Scientist: The target is a nuclear transport factor 2 family protein from Comamonadaceae: MNLEEQLRAERECTRLCNDFAWSVDQCDYDAFVRLFADDGVFERGGQASEGSAAIRSFLDGRPQGRVTRHLCANIRIDMTSAETAVGTCSALMFQAPAESSATPSQPLPVSTPVVVDYVDDYVLTHVGWKFKKRRTMLVFQP

The starting nanobody, numbered sequentially along its chain, is: QVQLVESGGGLVQVGGSLRLSCVVSGSISSSRSFGWYRQAPGKRREMVADIRGSGSANYAGSVKGRFTISRDNAKKTSYLQMNNVKPEDTGVYYCRLQGGYNYWGQGTQVTVSS

The two are predicted to dock like this:
Amino acid sequence: MNLEEQLRAERECTRLCNDFAWSVDQCDYDAFVRLFADDGVFERGGQASEGSAAIRSFLDGRPQGRVTRHLCANIRIDMTSAETAVGTCSALMFQAPAESSATPSQPLPVSTPVVVDYVDDYVLTHVGWKFKKRRTMLVFQP
Amino acid sequence: QVQLVESGGGLVQVGGSLRLSCVVSGSISSSRSFGWYRQAPGKRREMVADIRGSGSANYAGSVKGRFTISRDNAKKTSYLQMNNVKPEDTGVYYCRLQGGYNYWGQGTQVTVSS
Repeated sequence: MNLEEQLRAERECTRLCNDFAWSVDQCDYDAFVRLFADDGVFERGGQASEGSAAIRSFLDGRPQGRVTRHLCANIRIDMTSAETAVGTCSALMFQAPAESSATPSQPLPVSTPVVVDYVDDYVLTHVGWKFKKRRTMLVFQP
Repeated sequence: QVQLVESGGGLVQVGGSLRLSCVVSGSISSSRSFGWYRQAPGKRREMVADIRGSGSANYAGSVKGRFTISRDNAKKTSYLQMNNVKPEDTGVYYCRLQGGYNYWGQGTQVTVSS
């Protein structure tokens, strides 16, 4: 793999991390599901969502009035072949629960954040780089 | 810029029906969820119903079986069909675009008369 191909792949996998956070926080669940390969796996809390339909079902279970922000940091991408990569991504997750987010005021009150690390597998598909697997590791909670 | 405009409020007799509409202007993903909330005088704003981009809906127990939420993605519109209304349904009804930002419409008054 030449340097240009490596840099492009790393940029695209980094974008997947940021788009994961943005799409879930905006409740853009079509965009979220497209970040995963068709057989991709999202794992959280010891529960695995395998494939697009299961991932959509997980998203549909989220409380609709809840407001979240996942702030990504410390993104590391390591190429394992021309078509595969692994990585880690930390996130701070702030939230306003559905009850408190019902207030008309902006901005919403700040919460104590949750901190997670994601441990990721990436694969190059015919339409670009995708998550093959994203596993959530809880590090800090209130 | 995203704006939400509710309409269809007014006076309705107990046991009657009313349909509320919420139109979103601006560039927005069709997968974003709508929420309908209401506020009676002296009370907190409470969730009434929400609907996901997939069409999956959720309701507060106090309105389940009487109210129906729907959406038309092409028109960027959510509807709240209120049937068999009760005096406790009186209040200002607000549309909310769920998820990203805490955007609300200005509200539409519903008054249930005996």

Colleague: All structures and outcomes here are a model's predictions, plausible but unverified by measurement.

Scientist: The first trial is D50L/G99N. The binder's D50, in CDR2, rests against target Q64, and G99, in CDR3, skims the target around D25, C27 and R69. Which is predicted to bind more tightly, the variant or the starting template?

Colleague: The template, by far. The variant has no reliable docking position. Losing the acid or crowding the glycine's space could be responsible.

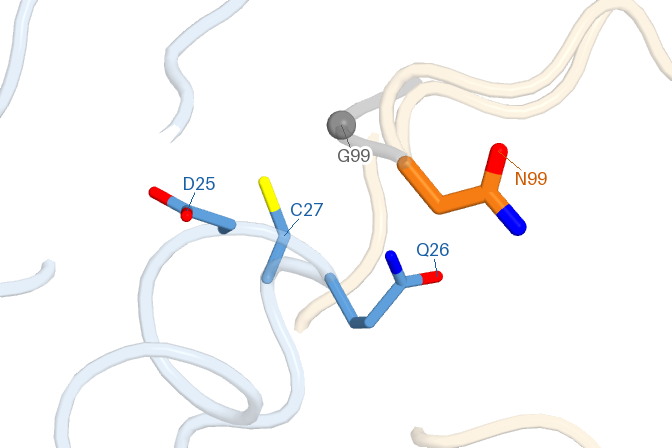
G99N is shown near target D25, Q26 and C27, with the old side chain gray, the new one orange and target residues blue. Dashes in these pictures mark polar contacts in a single prediction; the discussion ignores those that don't recur across predictions.

Scientist: Would D50E/Y101R be preferred over the template? D50 meets target Q64, while Y101, in CDR3, grazes target W22, Q26 and R69.

Colleague: Yes, it is predicted to bind better and becomes the template. E50 still meets Q64, and R101's backbone hydrogen-bonds to Q26. In CDR1, S31 gains contacts with target C27 and Y29, while R32 lets go of Q26. Glutamate's longer reach may help, but this pair doesn't separate the edits.

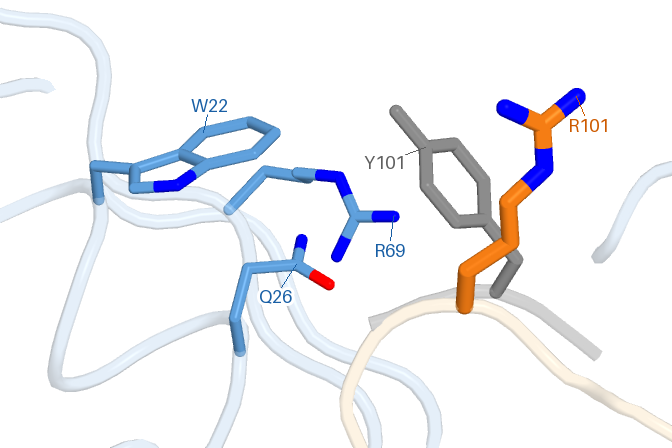
Y101R is shown with target W22, Q26 and R69.

Scientist: The binder's R96, in CDR3, hydrogen-bonds to target S101, and G100 lightly touches the target near Q26 and R69. Does binding survive R96G/G100F intact?

Colleague: No, predicted binding weakens sharply, with no dependable placement. Removing arginine's hydrogen bonds or adding a bulky ring could each explain it.

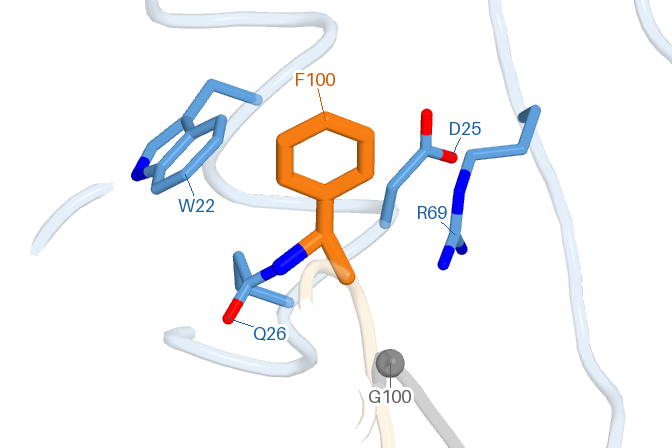
G100F is shown with target W22, D25, Q26 and R69.

Scientist: Is S33D/G99K enhancing, neutral or detrimental? S33, in CDR1, hydrogen-bonds to target Q64, and G99 now bonds to it backbone to backbone.

Colleague: Detrimental to predicted affinity. The binder shifts and both bonds go: D33 only leans on Q64, and K99 brushes target Q26. Small residues may be needed for that close approach.

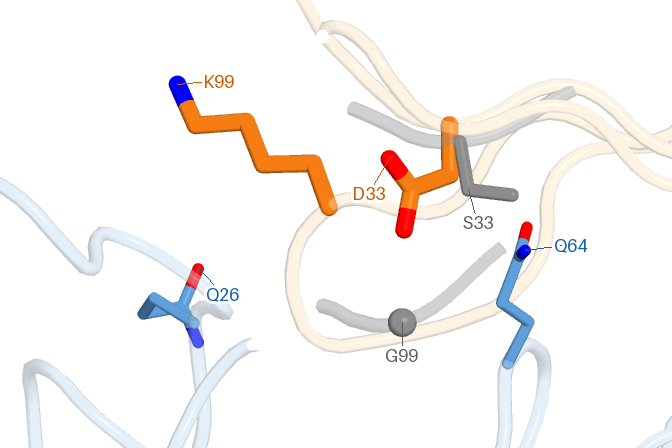
G99K and S33D are shown with target Q26 and Q64, the old binder laid onto the new pose.

Scientist: The binder's E50 lies against target Q64. What does E50M do to affinity?

Colleague: The model has it falling steeply. M50 touches Q64 and target A98, and its backbone bonds to Q64, but framework Y37 and R45 lose target A102 and P104. Glutamate's charge may help position the binder in a way methionine cannot.

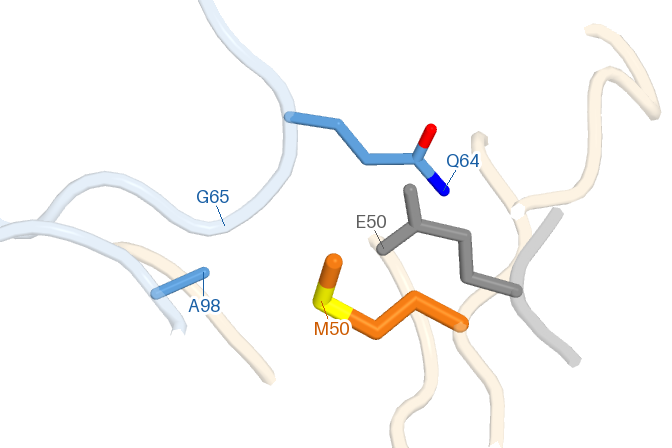
E50M is shown with target Q64, G65 and A98.

Scientist: Next is R32D/R52Q. R32 sits against target C27, and R52, in CDR2, bonds to the target backbone at D60 and R62 and also holds Q64. Which binds more tightly, variant or template?

Colleague: The template is predicted to, by a wide margin, and the variant cannot be placed with confidence. An aspartate near target D28 and D30 might be repelled, though R52Q could also contribute.

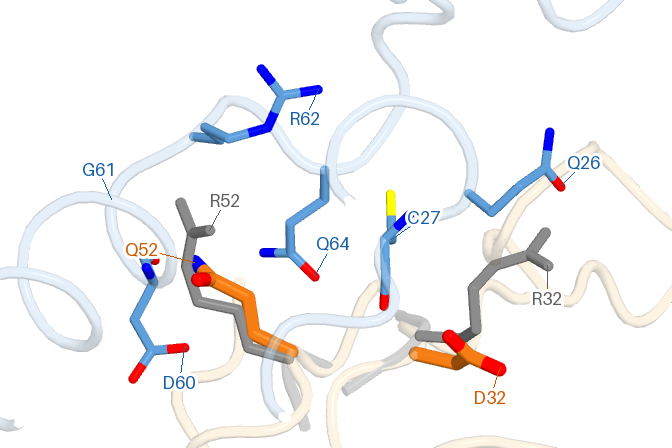
R52Q and R32D are shown with target Q26, C27, D60, G61, R62 and Q64, the variant laid onto the earlier design's pose.

Scientist: R96 hydrogen-bonds to both the side chain and backbone of target S101. Would R96K be preferred?

Colleague: No, the template is expected to bind far better. K96 keeps both bonds, so the local contacts don't explain it. Elsewhere, binder S31 and R32 lose contacts with target C27, suggesting that arginine helps seat the whole interface.

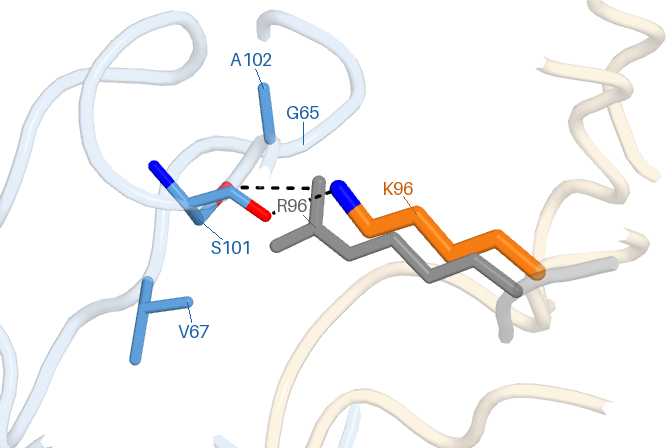
R96K is shown with target G65, V67, S101 and A102.

Scientist: Does binding survive R96I, at that same contact with target S101?

Colleague: No, it weakens greatly in the prediction, and no credible pose emerges. Short, branched and nonpolar, isoleucine probably replaces neither arginine's reach nor its polar tip.

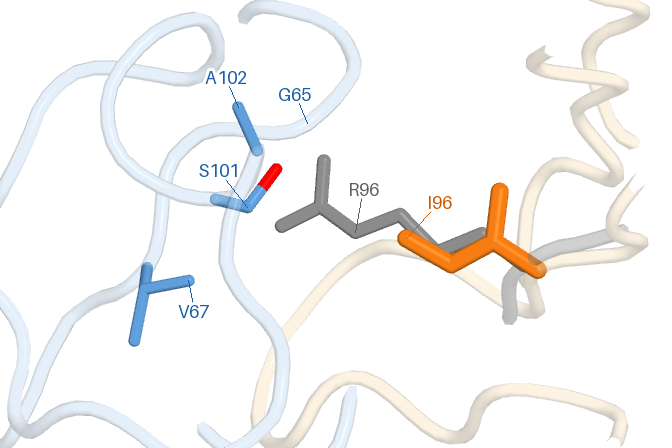
R96I is shown with target G65, V67, S101 and A102.

Scientist: How would you classify S29N/G99L? S29, in CDR1, touches target D28, and G99 has its backbone bond to target Q64.

Colleague: Strongly detrimental, as modelled. The binder moves, leaving N29 and L99 only glancing contacts with target D28 and Q26. Position 99 may lack room for a side chain, though every substitution there comes with a second edit.

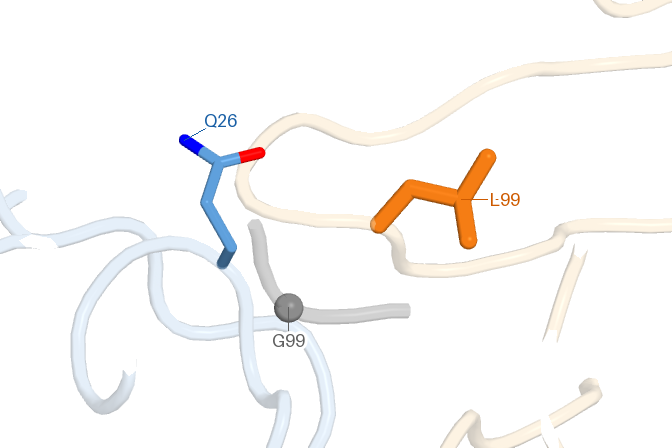
G99L is shown with target Q26, the old binder laid onto the new pose.

Scientist: The binder's R32 rests on target C27. What does R32L do to affinity?

Colleague: It lowers predicted affinity. L32 still meets C27, but the pose shifts. Binder Q98 gains backbone partners in target G65 and R66, while S29, Y37 and R45 lose contacts. Hydrophobic bulk seems a poor fit here.

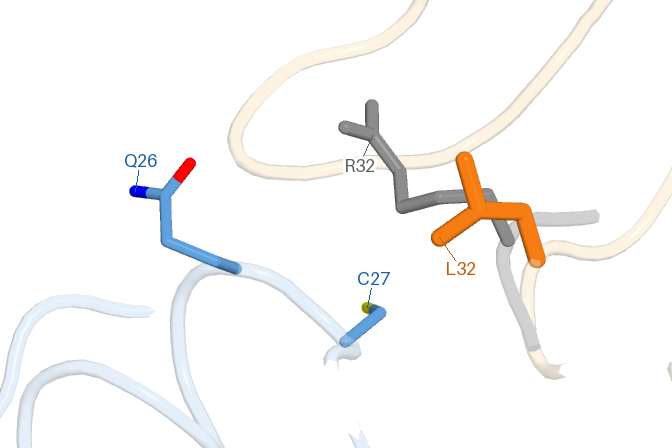
R32L is shown with target Q26 and C27.

Scientist: The binder's S31 bonds to the backbone of target C27 and Y29 and lies against Y29. Which binds more tightly, S31A or the template?

Colleague: The template, by a large predicted margin, and the variant's position is uncertain. Alanine lacks only the hydroxyl, so that group probably helps anchor CDR1.

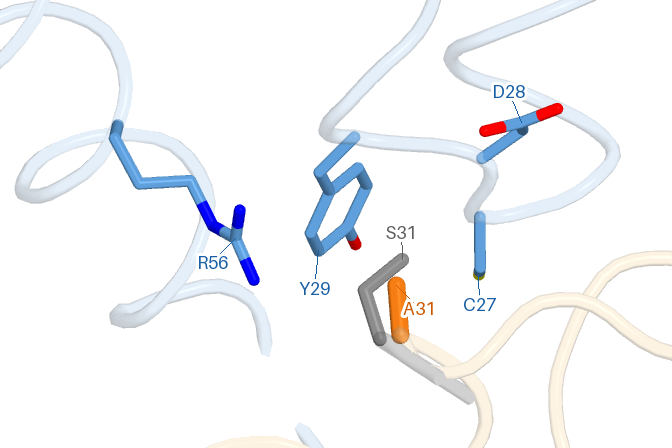
S31A is shown with target C27, D28, Y29 and R56.

Scientist: Would S33G be preferred? The binder's S33 both touches and hydrogen-bonds to target Q64.

Colleague: No, the template is predicted to bind better. G33 hardly reaches Q64, and binder R101 loses its bond to target Q26. Smallness alone seems insufficient without serine's hydroxyl.

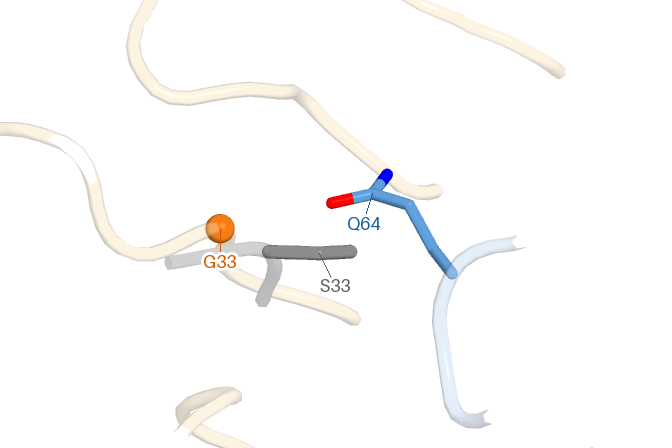
S33G is shown with target Q64.

Scientist: Does binding survive R52N intact? R52 bonds to the backbone of target D60 and R62, and contacts Q64.

Colleague: Yes, and predicted binding improves, making this the template. N52 gives up R62 but keeps D60 and Q64, and binder S56 adds a backbone bond to Q64. The compact amide may let CDR2 settle closer.

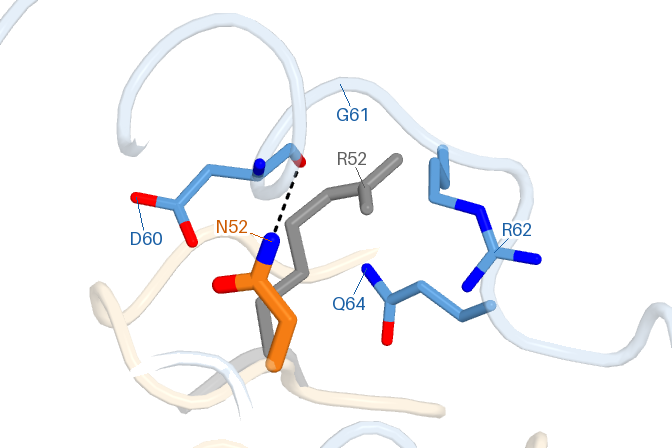
R52N is shown with target D60, G61, R62 and Q64.

Scientist: With N52 in place, how would you classify E50M? E50 still meets target Q64.

Colleague: Again very detrimental to computed affinity. M50 keeps that contact, but binder S33 loses its bond to Q64, and R96 and N102 lose theirs to target S101's backbone. Similar length apparently cannot substitute for the carboxylate.

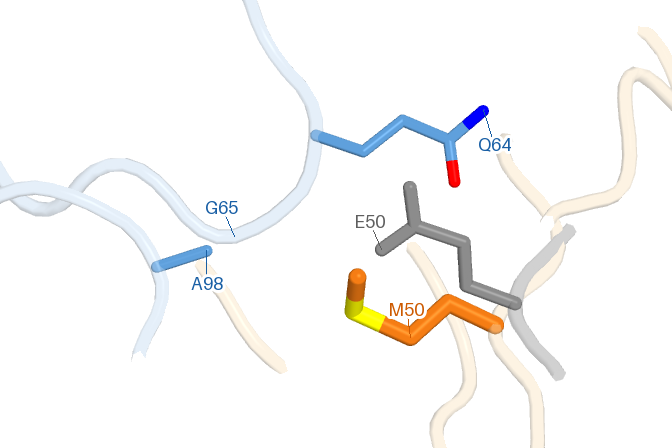
E50M is shown with target Q64, G65 and A98.

Scientist: What does E50D do at that Q64 contact?

Colleague: It lowers predicted affinity greatly. D50 touches Q64, yet the same two bonds to target S101 disappear. Charge and length both seem necessary, which suggests D50E contributed to the earlier gain.

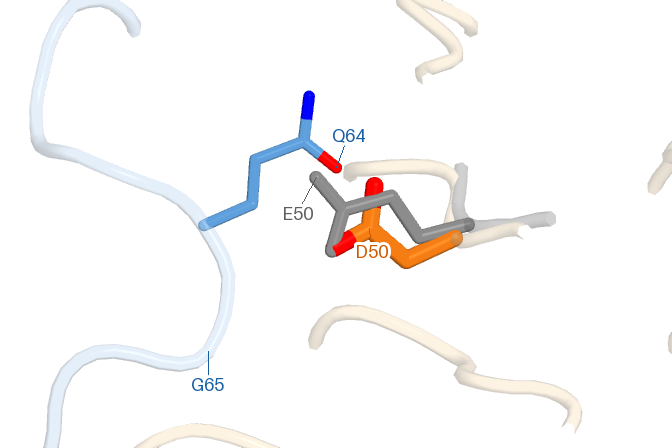
E50D is shown with target Q64 and G65.

Scientist: R32 lies against target C27. Which binds more tightly, R32G or the template?

Colleague: The variant is predicted to, and it becomes the template. G32 only skims target C27 and Y29, and the binder repositions. S31 now pairs backbones with C27, S33 trades its Q64 bond for target G65's backbone, and S54 meets target D60, though some contacts are lost. Glycine may give CDR1 room or flexibility that leucine does not.

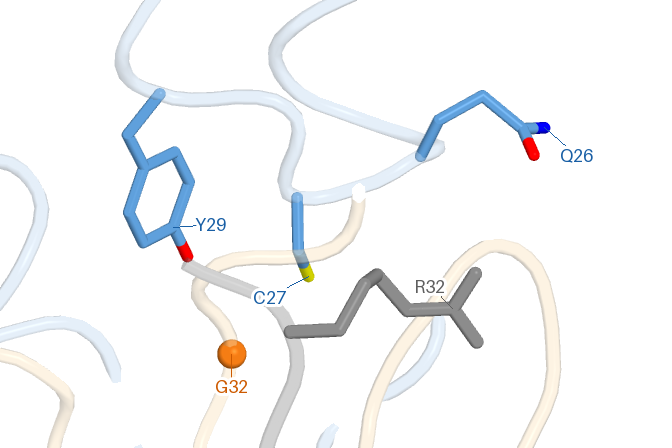
R32G is shown with target Q26, C27 and Y29.

Scientist: In this pose, the binder's R96 only grazes target Q64 and G65. Would R96K be preferred?

Colleague: No, the template is still expected to bind better. K96 bonds to target S101's backbone and some framework contacts return, but binder N102 and W104 lose their bonds to S101. Arginine may work partly by positioning its neighbours.

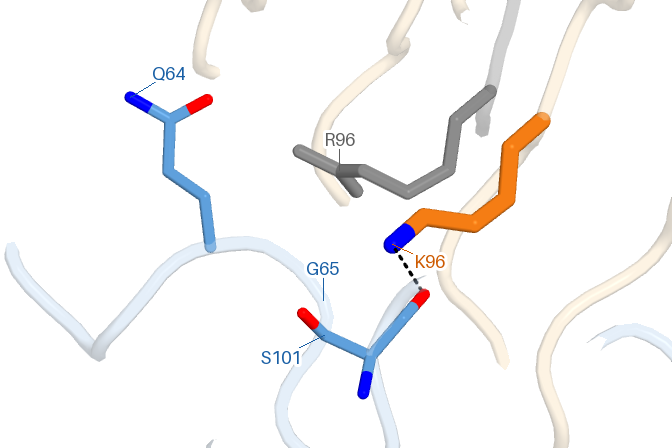
R96K is shown with target Q64, G65 and S101.

Scientist: Which design is best overall?

Colleague: The one carrying R32G/D50E/R52N/Y101R, confidently modelled and predicted to bind far better than the start: QVQLVESGGGLVQVGGSLRLSCVVSGSISSSGSFGWYRQAPGKRREMVAEINGSGSANYAGSVKGRFTISRDNAKKTSYLQMNNVKPEDTGVYYCRLQGGRNYWGQGTQVTVSS

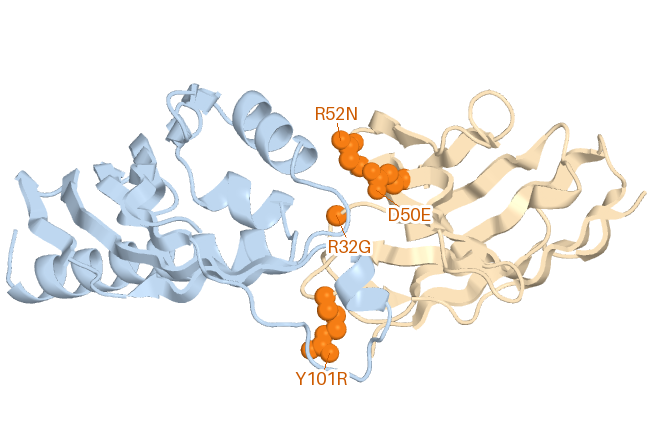
The final complex is shown with the target pale blue, the binder pale orange and side chains differing from the start as orange spheres.

Scientist: What does this target want from a binder?

Colleague: The predictions favor polar contacts along its P63–R66 loop, especially Q64 and G65, made by binder S33, E50, I51's backbone, Q98 and N102. On the flanks, binder S29 and S31 hold target C27–Y29, N52 and S54 meet D60, and N102 and W104 engage the stretch from S101 to P104.

They favor small hydroxyl side chains at binder positions 31 and 33, glycine at 32, glutamate at 50, asparagine at 52 and arginine at 96. R101 is retained, although its own contribution is never isolated. They disfavor hydrophobic replacements at 32, 50 and 96, the conservative swaps E50D and R96K and, on evidence from paired edits only, larger residues in place of G99 and G100.